Changing the Side Chains of a Minibinder Against CheW

The starting design is a 92-residue minibinder that rests its second and third helices against the chemotaxis protein CheW from Treponema. All structures and binding effects described here come from computation, not from measurement.

Target sequence: MAERTWFVFTTGQKKYALLSSEIKEILRNVPVFALPFVPEYIDGILNRYGEPYAVIDPSPLLGDAKQNSALFIVLKSESHICLRITDVLEFQTIADSKLKYFSNSEGQSYYECSFEFDGTEVLVLNPLAFIEKVEKDIEAS

Starting design: MIEKKLKNIDDKELKILVEALKVAIEELEKMKENLSEGKKKALESLKKALEFIVKFKAFKKAGILIKLILKGLKKINPEAEKIIEKYLEEKQ

Target residues are marked as belonging to the target or CheW; all others are the binder's. On helix 2, A42, S45, L46 and K48 line the target loop carrying F33, P36 and F37, while F52 meets target N47 and P52. On helix 3, K61 lies against target H80, L65 covers target I45, P52 and A54, and L68 sits among target L35, V38, I42 and I138. I64, K67 and K71 follow CheW's C-terminal helix, and K75 and I76 touch target F37. K7 and K67 form salt bridges with target E139 and E135, respectively.

Each design is built from and compared with the parent sequence, meaning the best design so far.

Is A49M/L65W predicted to gain or lose affinity compared with the parent sequence? It is predicted to lose a great deal, and is dropped. A49 only grazes target F33, L35 and I45, whereas M49 meets target F37. W65 keeps target I45 and A54 but trades target P52 for L35. The binder sits differently, which suggests that the original arrangement cannot hold both larger side chains.

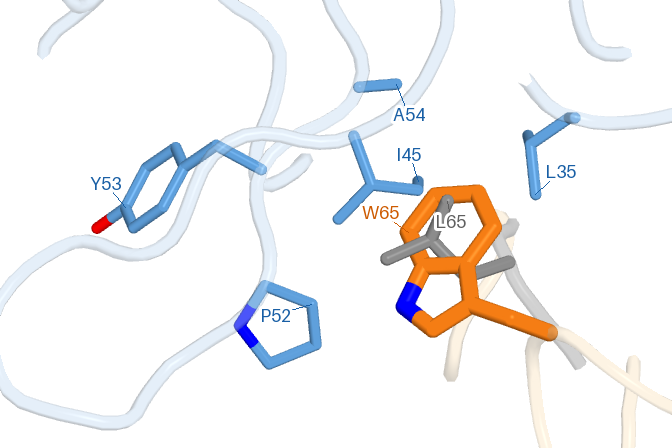
L65W is shown with the old side chain in gray, the new one in orange, and target L35, I45, P52, Y53 and A54 in blue. Throughout, dashed lines are the polar contacts of just the one model drawn; some don't hold up in repeat predictions, and the text doesn't count them.

How should F52Q/I76R rank against the parent sequence in predicted binding? Far below it. F52 lies against target N47 and P52, and I76 against target F37, but the changed binder cannot be placed reliably. Making both hydrophobic side chains polar probably weakens the packing, though their separate costs are unknown.

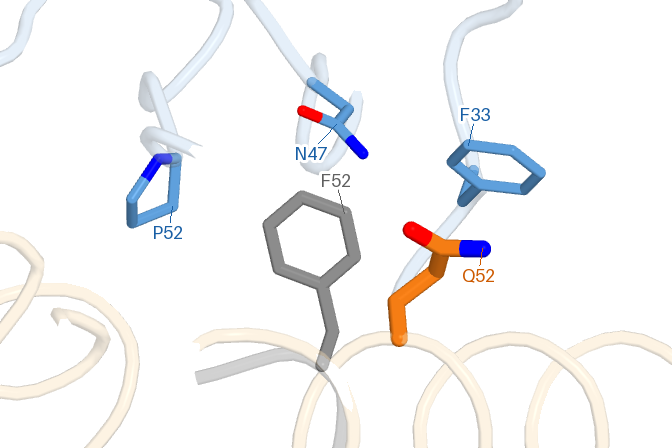
F52Q is shown with target F33, N47 and P52.

Is K61M/L68Q a gain-of-affinity change? No, predicted affinity falls sharply, and no dependable complex emerges. In the parent sequence, K61 touches target H80 and L68 fills the hollow between target L35, V38, I42 and I138. A glutamine amide would find few hydrogen-bond partners among those side chains, a plausible cost, although K61M may also contribute.

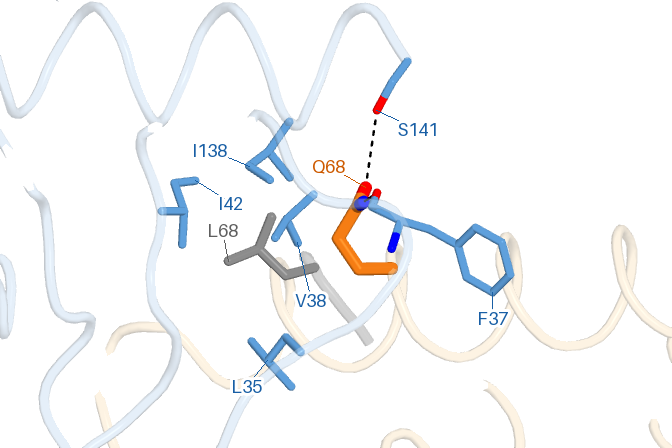
L68Q is shown among target L35, F37, V38, I42, I138 and S141.

Does S45L/A49I enhance binding to CheW? No, modelled binding is greatly reduced. S45 sits against target P36, and A49 lies just within reach of target F33, L35 and I45. The new design has no trustworthy placement, so one can only infer that the added bulk holds helix 2 away from the target.

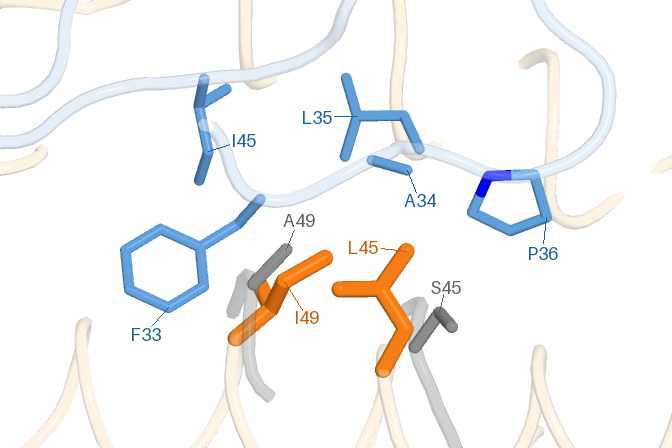
S45L/A49I is shown beside target F33, A34, L35, P36 and I45.

Is K61R/K67R expected to keep, gain or lose binding? It is likely to lose heavily, even though both positive charges remain. R61 stays against target H80 and adds a hydrogen bond to it. R67, however, gives up the lysine's salt bridge to target E135 and its contact with target I138. That loss may matter, but the contacts do not fully explain so large a fall.

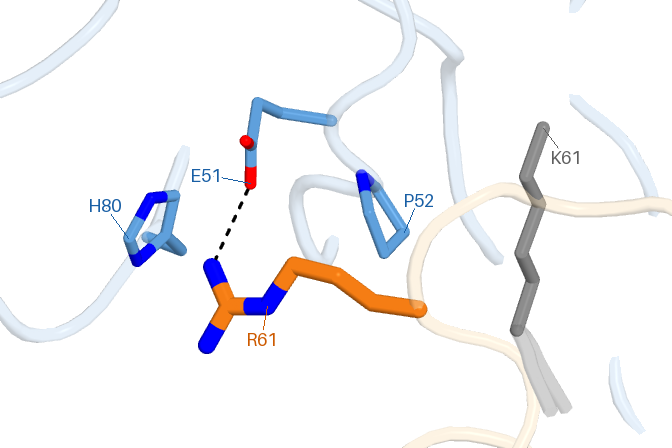
K61R is shown near target E51, P52 and H80, with the old binder laid onto the new pose.

Where does K61E/I83V land relative to the parent sequence? Far below it in predicted binding, with no reliable arrangement on CheW. I83, on helix 4, has no lasting target contact, while K61 touches target H80. Acidic target E51 and E78 are nearby, so repulsion of the new glutamate is a reasonable suspicion. An effect of I83V on the binder's fold is also possible.

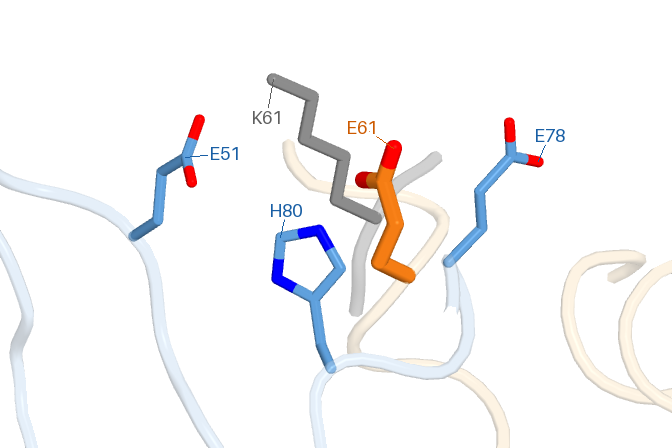
K61E is shown with target E51, E78 and H80.

Does A42I/K61L gain or lose affinity? It loses much of its predicted affinity, and its position on CheW becomes uncertain. A42 fits against target P36 and F37, where isoleucine may be too large. K61L also removes the positive charge beside target H80, so either change could be responsible.

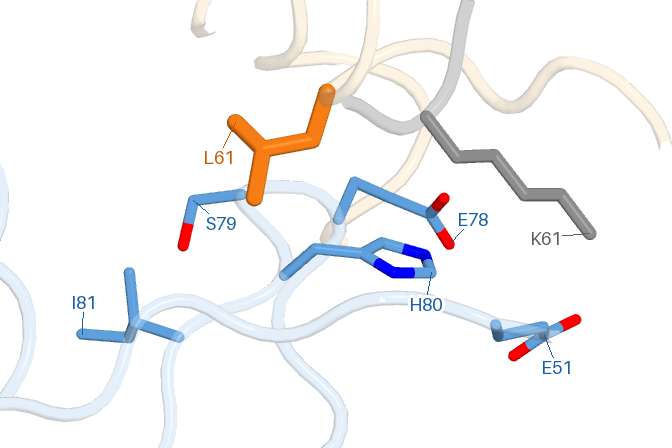
K61L is shown near target E51, E78, S79, H80 and I81, with the variant laid onto the earlier design's pose.

How should A42V/K61L rank in predicted binding? Far below the parent sequence, again without a credible complex. Valine adds less bulk than isoleucine where A42 meets target P36 and F37, yet brings no recovery. Either even valine is unsuitable there, or the shared K61L beside target H80 is damaging enough alone.

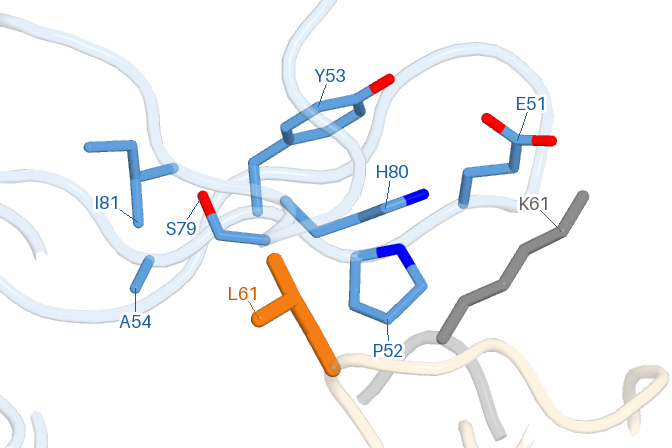
K61L is shown near target E51, P52, A54 and H80, with the variant laid onto the earlier design's pose.

Is S45V/A49G a gain-of-affinity change? No, predicted affinity is about the same, and the parent sequence stays. V45 keeps the serine's contact with target P36 and adds target F33, while G49, like alanine, only skims the surface. I53 and F56 now reach target I45 and N47, respectively. K71 shifts a hydrogen bond from the backbone of target I138 to that of A140 and stops packing against target S141. Extra contacts need not improve a design; here glycine's poor helix propensity may offset them.

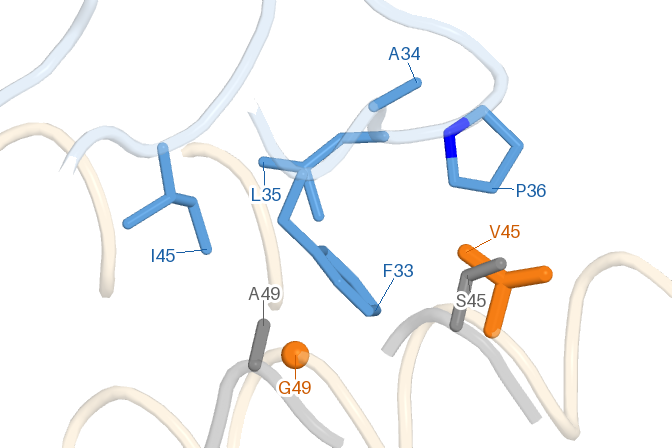
S45V/A49G is shown beside target F33, A34, L35, P36 and I45.

Does F56Y/A62V enhance binding? Yes, predicted binding improves, and this design becomes the parent sequence. F56 merely brushes target G50, and A62 has no stable partner. Y56 lies against target E51, P52 and H80 and hydrogen-bonds to that histidine, while V62 also meets target P52 and H80. Together they appear to fill an underused patch, though neither can be credited alone.

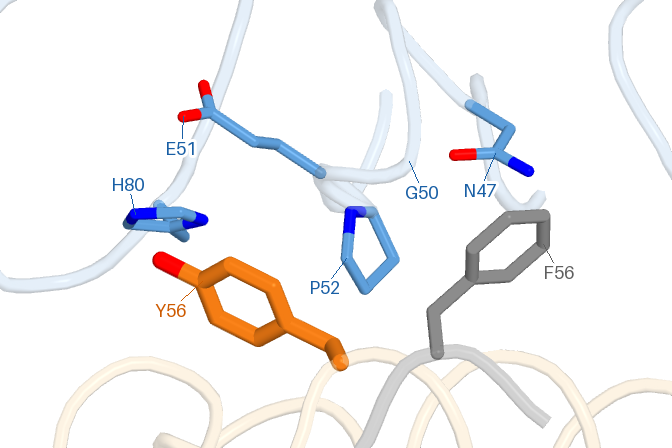
F56Y is shown with target N47, G50, E51, P52 and H80.

Would L68W/K71F be expected to keep, gain or lose binding? A large loss is expected. W68 retains target I42 and I138, but leaves target L35 for V38 and P39. F71 still touches target S141 but cannot make the lysine's hydrogen bond to the backbone of target I138. Elsewhere, F52 gains target P52 and V62 loses target H80. The missing hydrogen bond, an oversized indole, or both could be at fault.

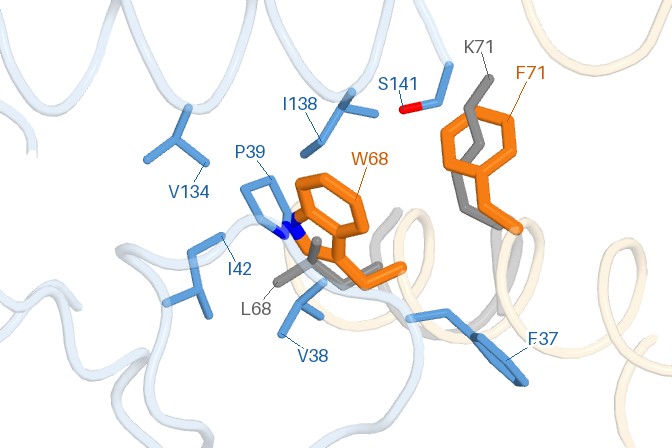
L68W/K71F is shown among target V38, P39, I42, I138 and S141.

Where does E3K/F52M land relative to the parent sequence? Above it in predicted binding, so both changes are carried forward. In the parent sequence F52 touches target F33, I45 and N47; M52 keeps the hydrophobic partners and releases the asparagine. Position 3, in a loop, has no steady contact before or after, but nearby K5 now meets target E139, while K67 loses its salt bridge to target E135. Flexible methionine may fit better, or the added positive charge may suit CheW's acidic helix. The contacts do not decide between these readings.

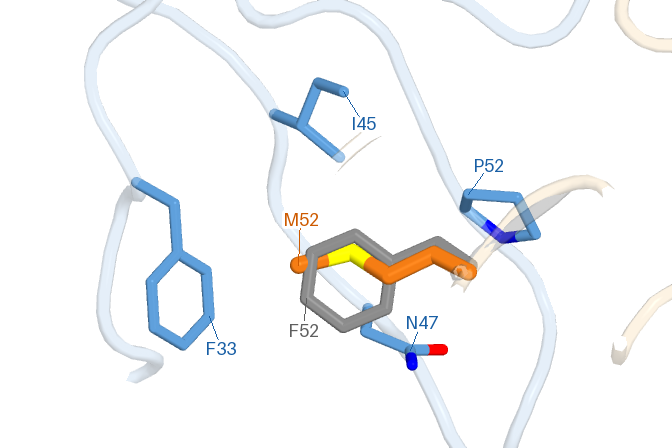
F52M is shown with target F33, I45, N47 and P52.

Does L6P/K61A gain or lose affinity? It suffers a large predicted loss. Where K61 rests on target H80, A61 only grazes that residue and its neighbours. P6 loses the leucine's faint contact with target E135 and E139. K5 also leaves target E139, and L68 leaves target L35. Proline may redirect the binder's loop while alanine leaves a gap at the interface.

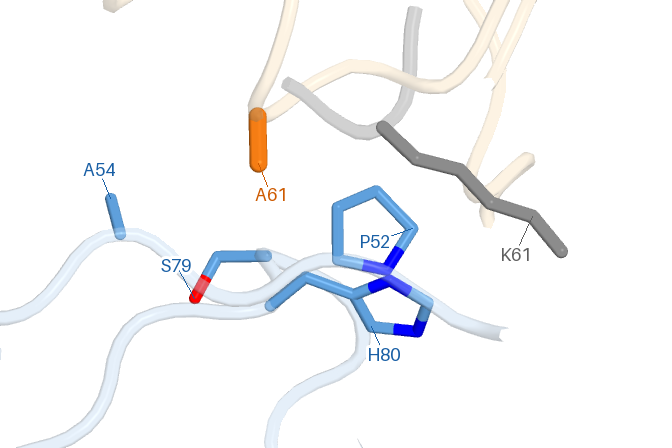
K61A is shown near target P52, A54, S79 and H80, with the old binder laid onto the new pose.

How should A49G/L68F rank in predicted binding? About level with the parent sequence, which is retained. Position 49 remains barely in contact. F68 keeps target I42 and I138 and exchanges target L35 for V38, P39 and V134, while V62 loses target H80. The hollow seems able to accept a phenyl ring, at least alongside G49, without evident benefit.

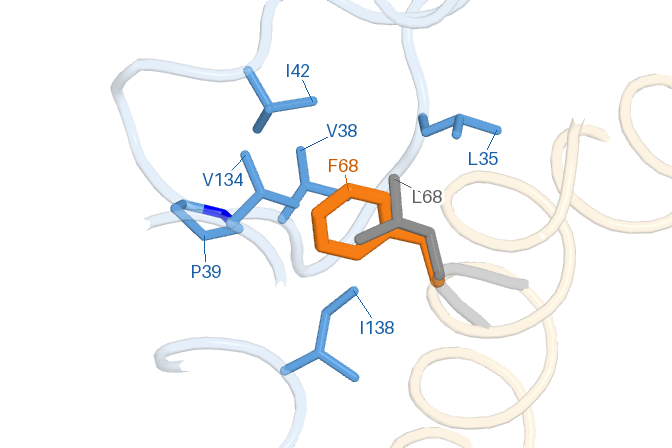
L68F is shown among target L35, V38, P39, I42, V134 and I138.

Is I53V/F59H a gain-of-affinity change? No, it reduces predicted affinity. Neither position 53 on helix 2 nor position 59 on helix 3 holds a target contact before or after, so the interface offers no explanation. Smaller or more polar side chains might loosen the binder's own packing.

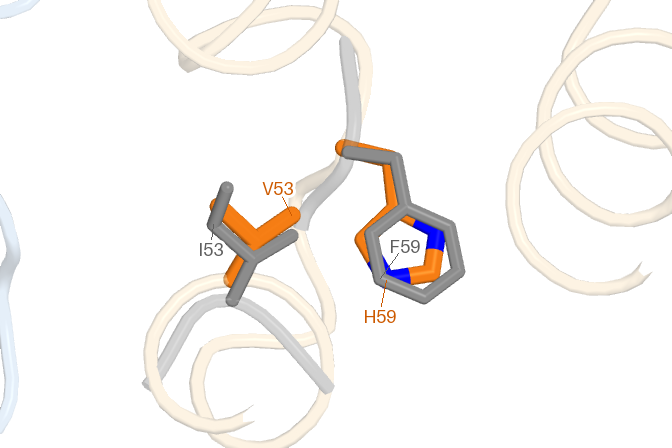
I53V/F59H is shown, with no target residue close enough to be drawn.

Does K61H/L65F enhance binding? No, computed binding is much weaker. H61 keeps target H80 and adds target E78, and F65 covers target I45, P52, Y53 and A54 just as leucine does. Elsewhere, K67 gains a salt bridge to target E139, but K5, V62 and L68 lose target E139, H80 and I42, respectively. The larger ring may nudge helix 3 out of place, and histidine probably lacks the lysine's charge.

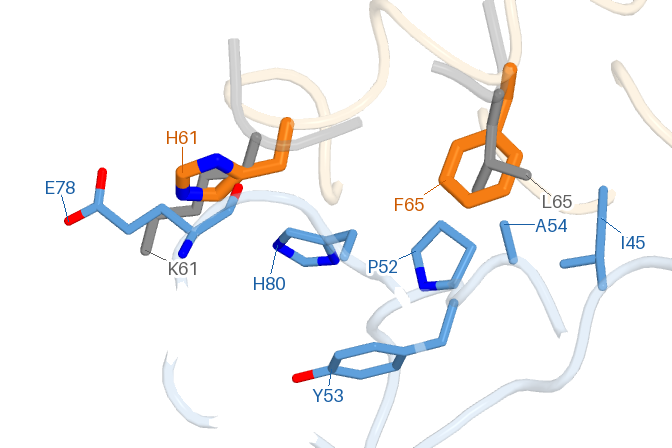
K61H/L65F is shown with target I45, P52, Y53, A54, E78 and H80.

Is Y56F/V62Q expected to keep, gain or lose binding? It is likely to keep it, and the parent sequence stays. F56 covers target E51, P52 and H80 as tyrosine does. V62 lies against target P52 and H80; Q62 still touches the proline and hydrogen-bonds to its backbone and to the histidine. L6 gains a backbone hydrogen bond and K67 a salt bridge, both to target E135, while I64 moves from target V134 to I131. The tyrosine hydroxyl thus seems dispensable, at least when Q62 is present.

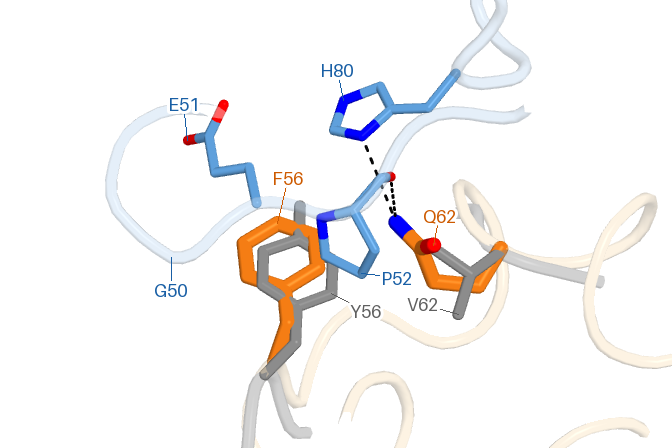
Y56F/V62Q is shown with target G50, E51, P52 and H80.

The best design overall carries E3K/F52M/F56Y/A62V and is predicted to bind far better than the starting design.

Final design: MIKKKLKNIDDKELKILVEALKVAIEELEKMKENLSEGKKKALESLKKALEMIVKYKAFKKVGILIKLILKGLKKINPEAEKIIEKYLEEKQ

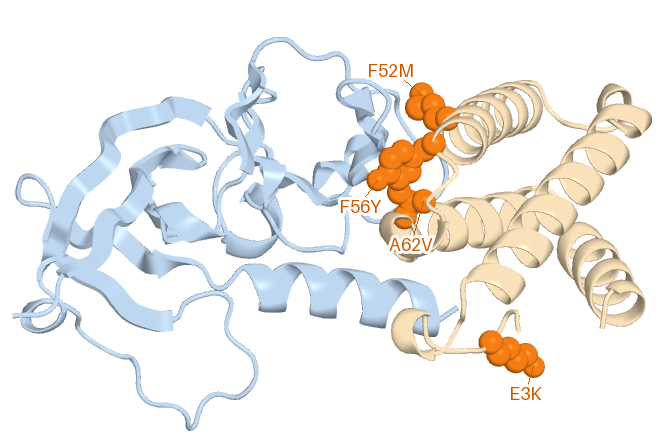
The final complex is shown with the target in pale blue, the binder in pale orange, and side chains that differ from the start as orange spheres.

The predictions favor a hydrophobic centre of moderate size: M52 against target F33 and I45, L65 across target I45, P52, Y53 and A54, and L68 among target L35, I42 and I138. Phenylalanine appears tolerable at 68, whereas designs with glutamine or tryptophan there, or an aromatic residue at 65, fare badly. Around target P52 and H80, the favored combination is an aromatic ring at 56 with valine or glutamine at 62, and lysine at 61. Every design replacing K61 falls sharply, although each also carries another change.

Along the target loop from F33 to F37, the predictions favor small side chains: alanine at 42, serine or valine at 45, and alanine or glycine at 49, with hydrophobic L46 and I76 alongside. Near CheW's acidic C-terminal helix, they favor keeping K67 and K71, the latter donating hydrogen bonds to the target backbone. Because changes come in pairs, these preferences remain inferences. They argue against crowding the target loop, making the hydrophobic centre polar, or assuming that residues away from the interface are free to change.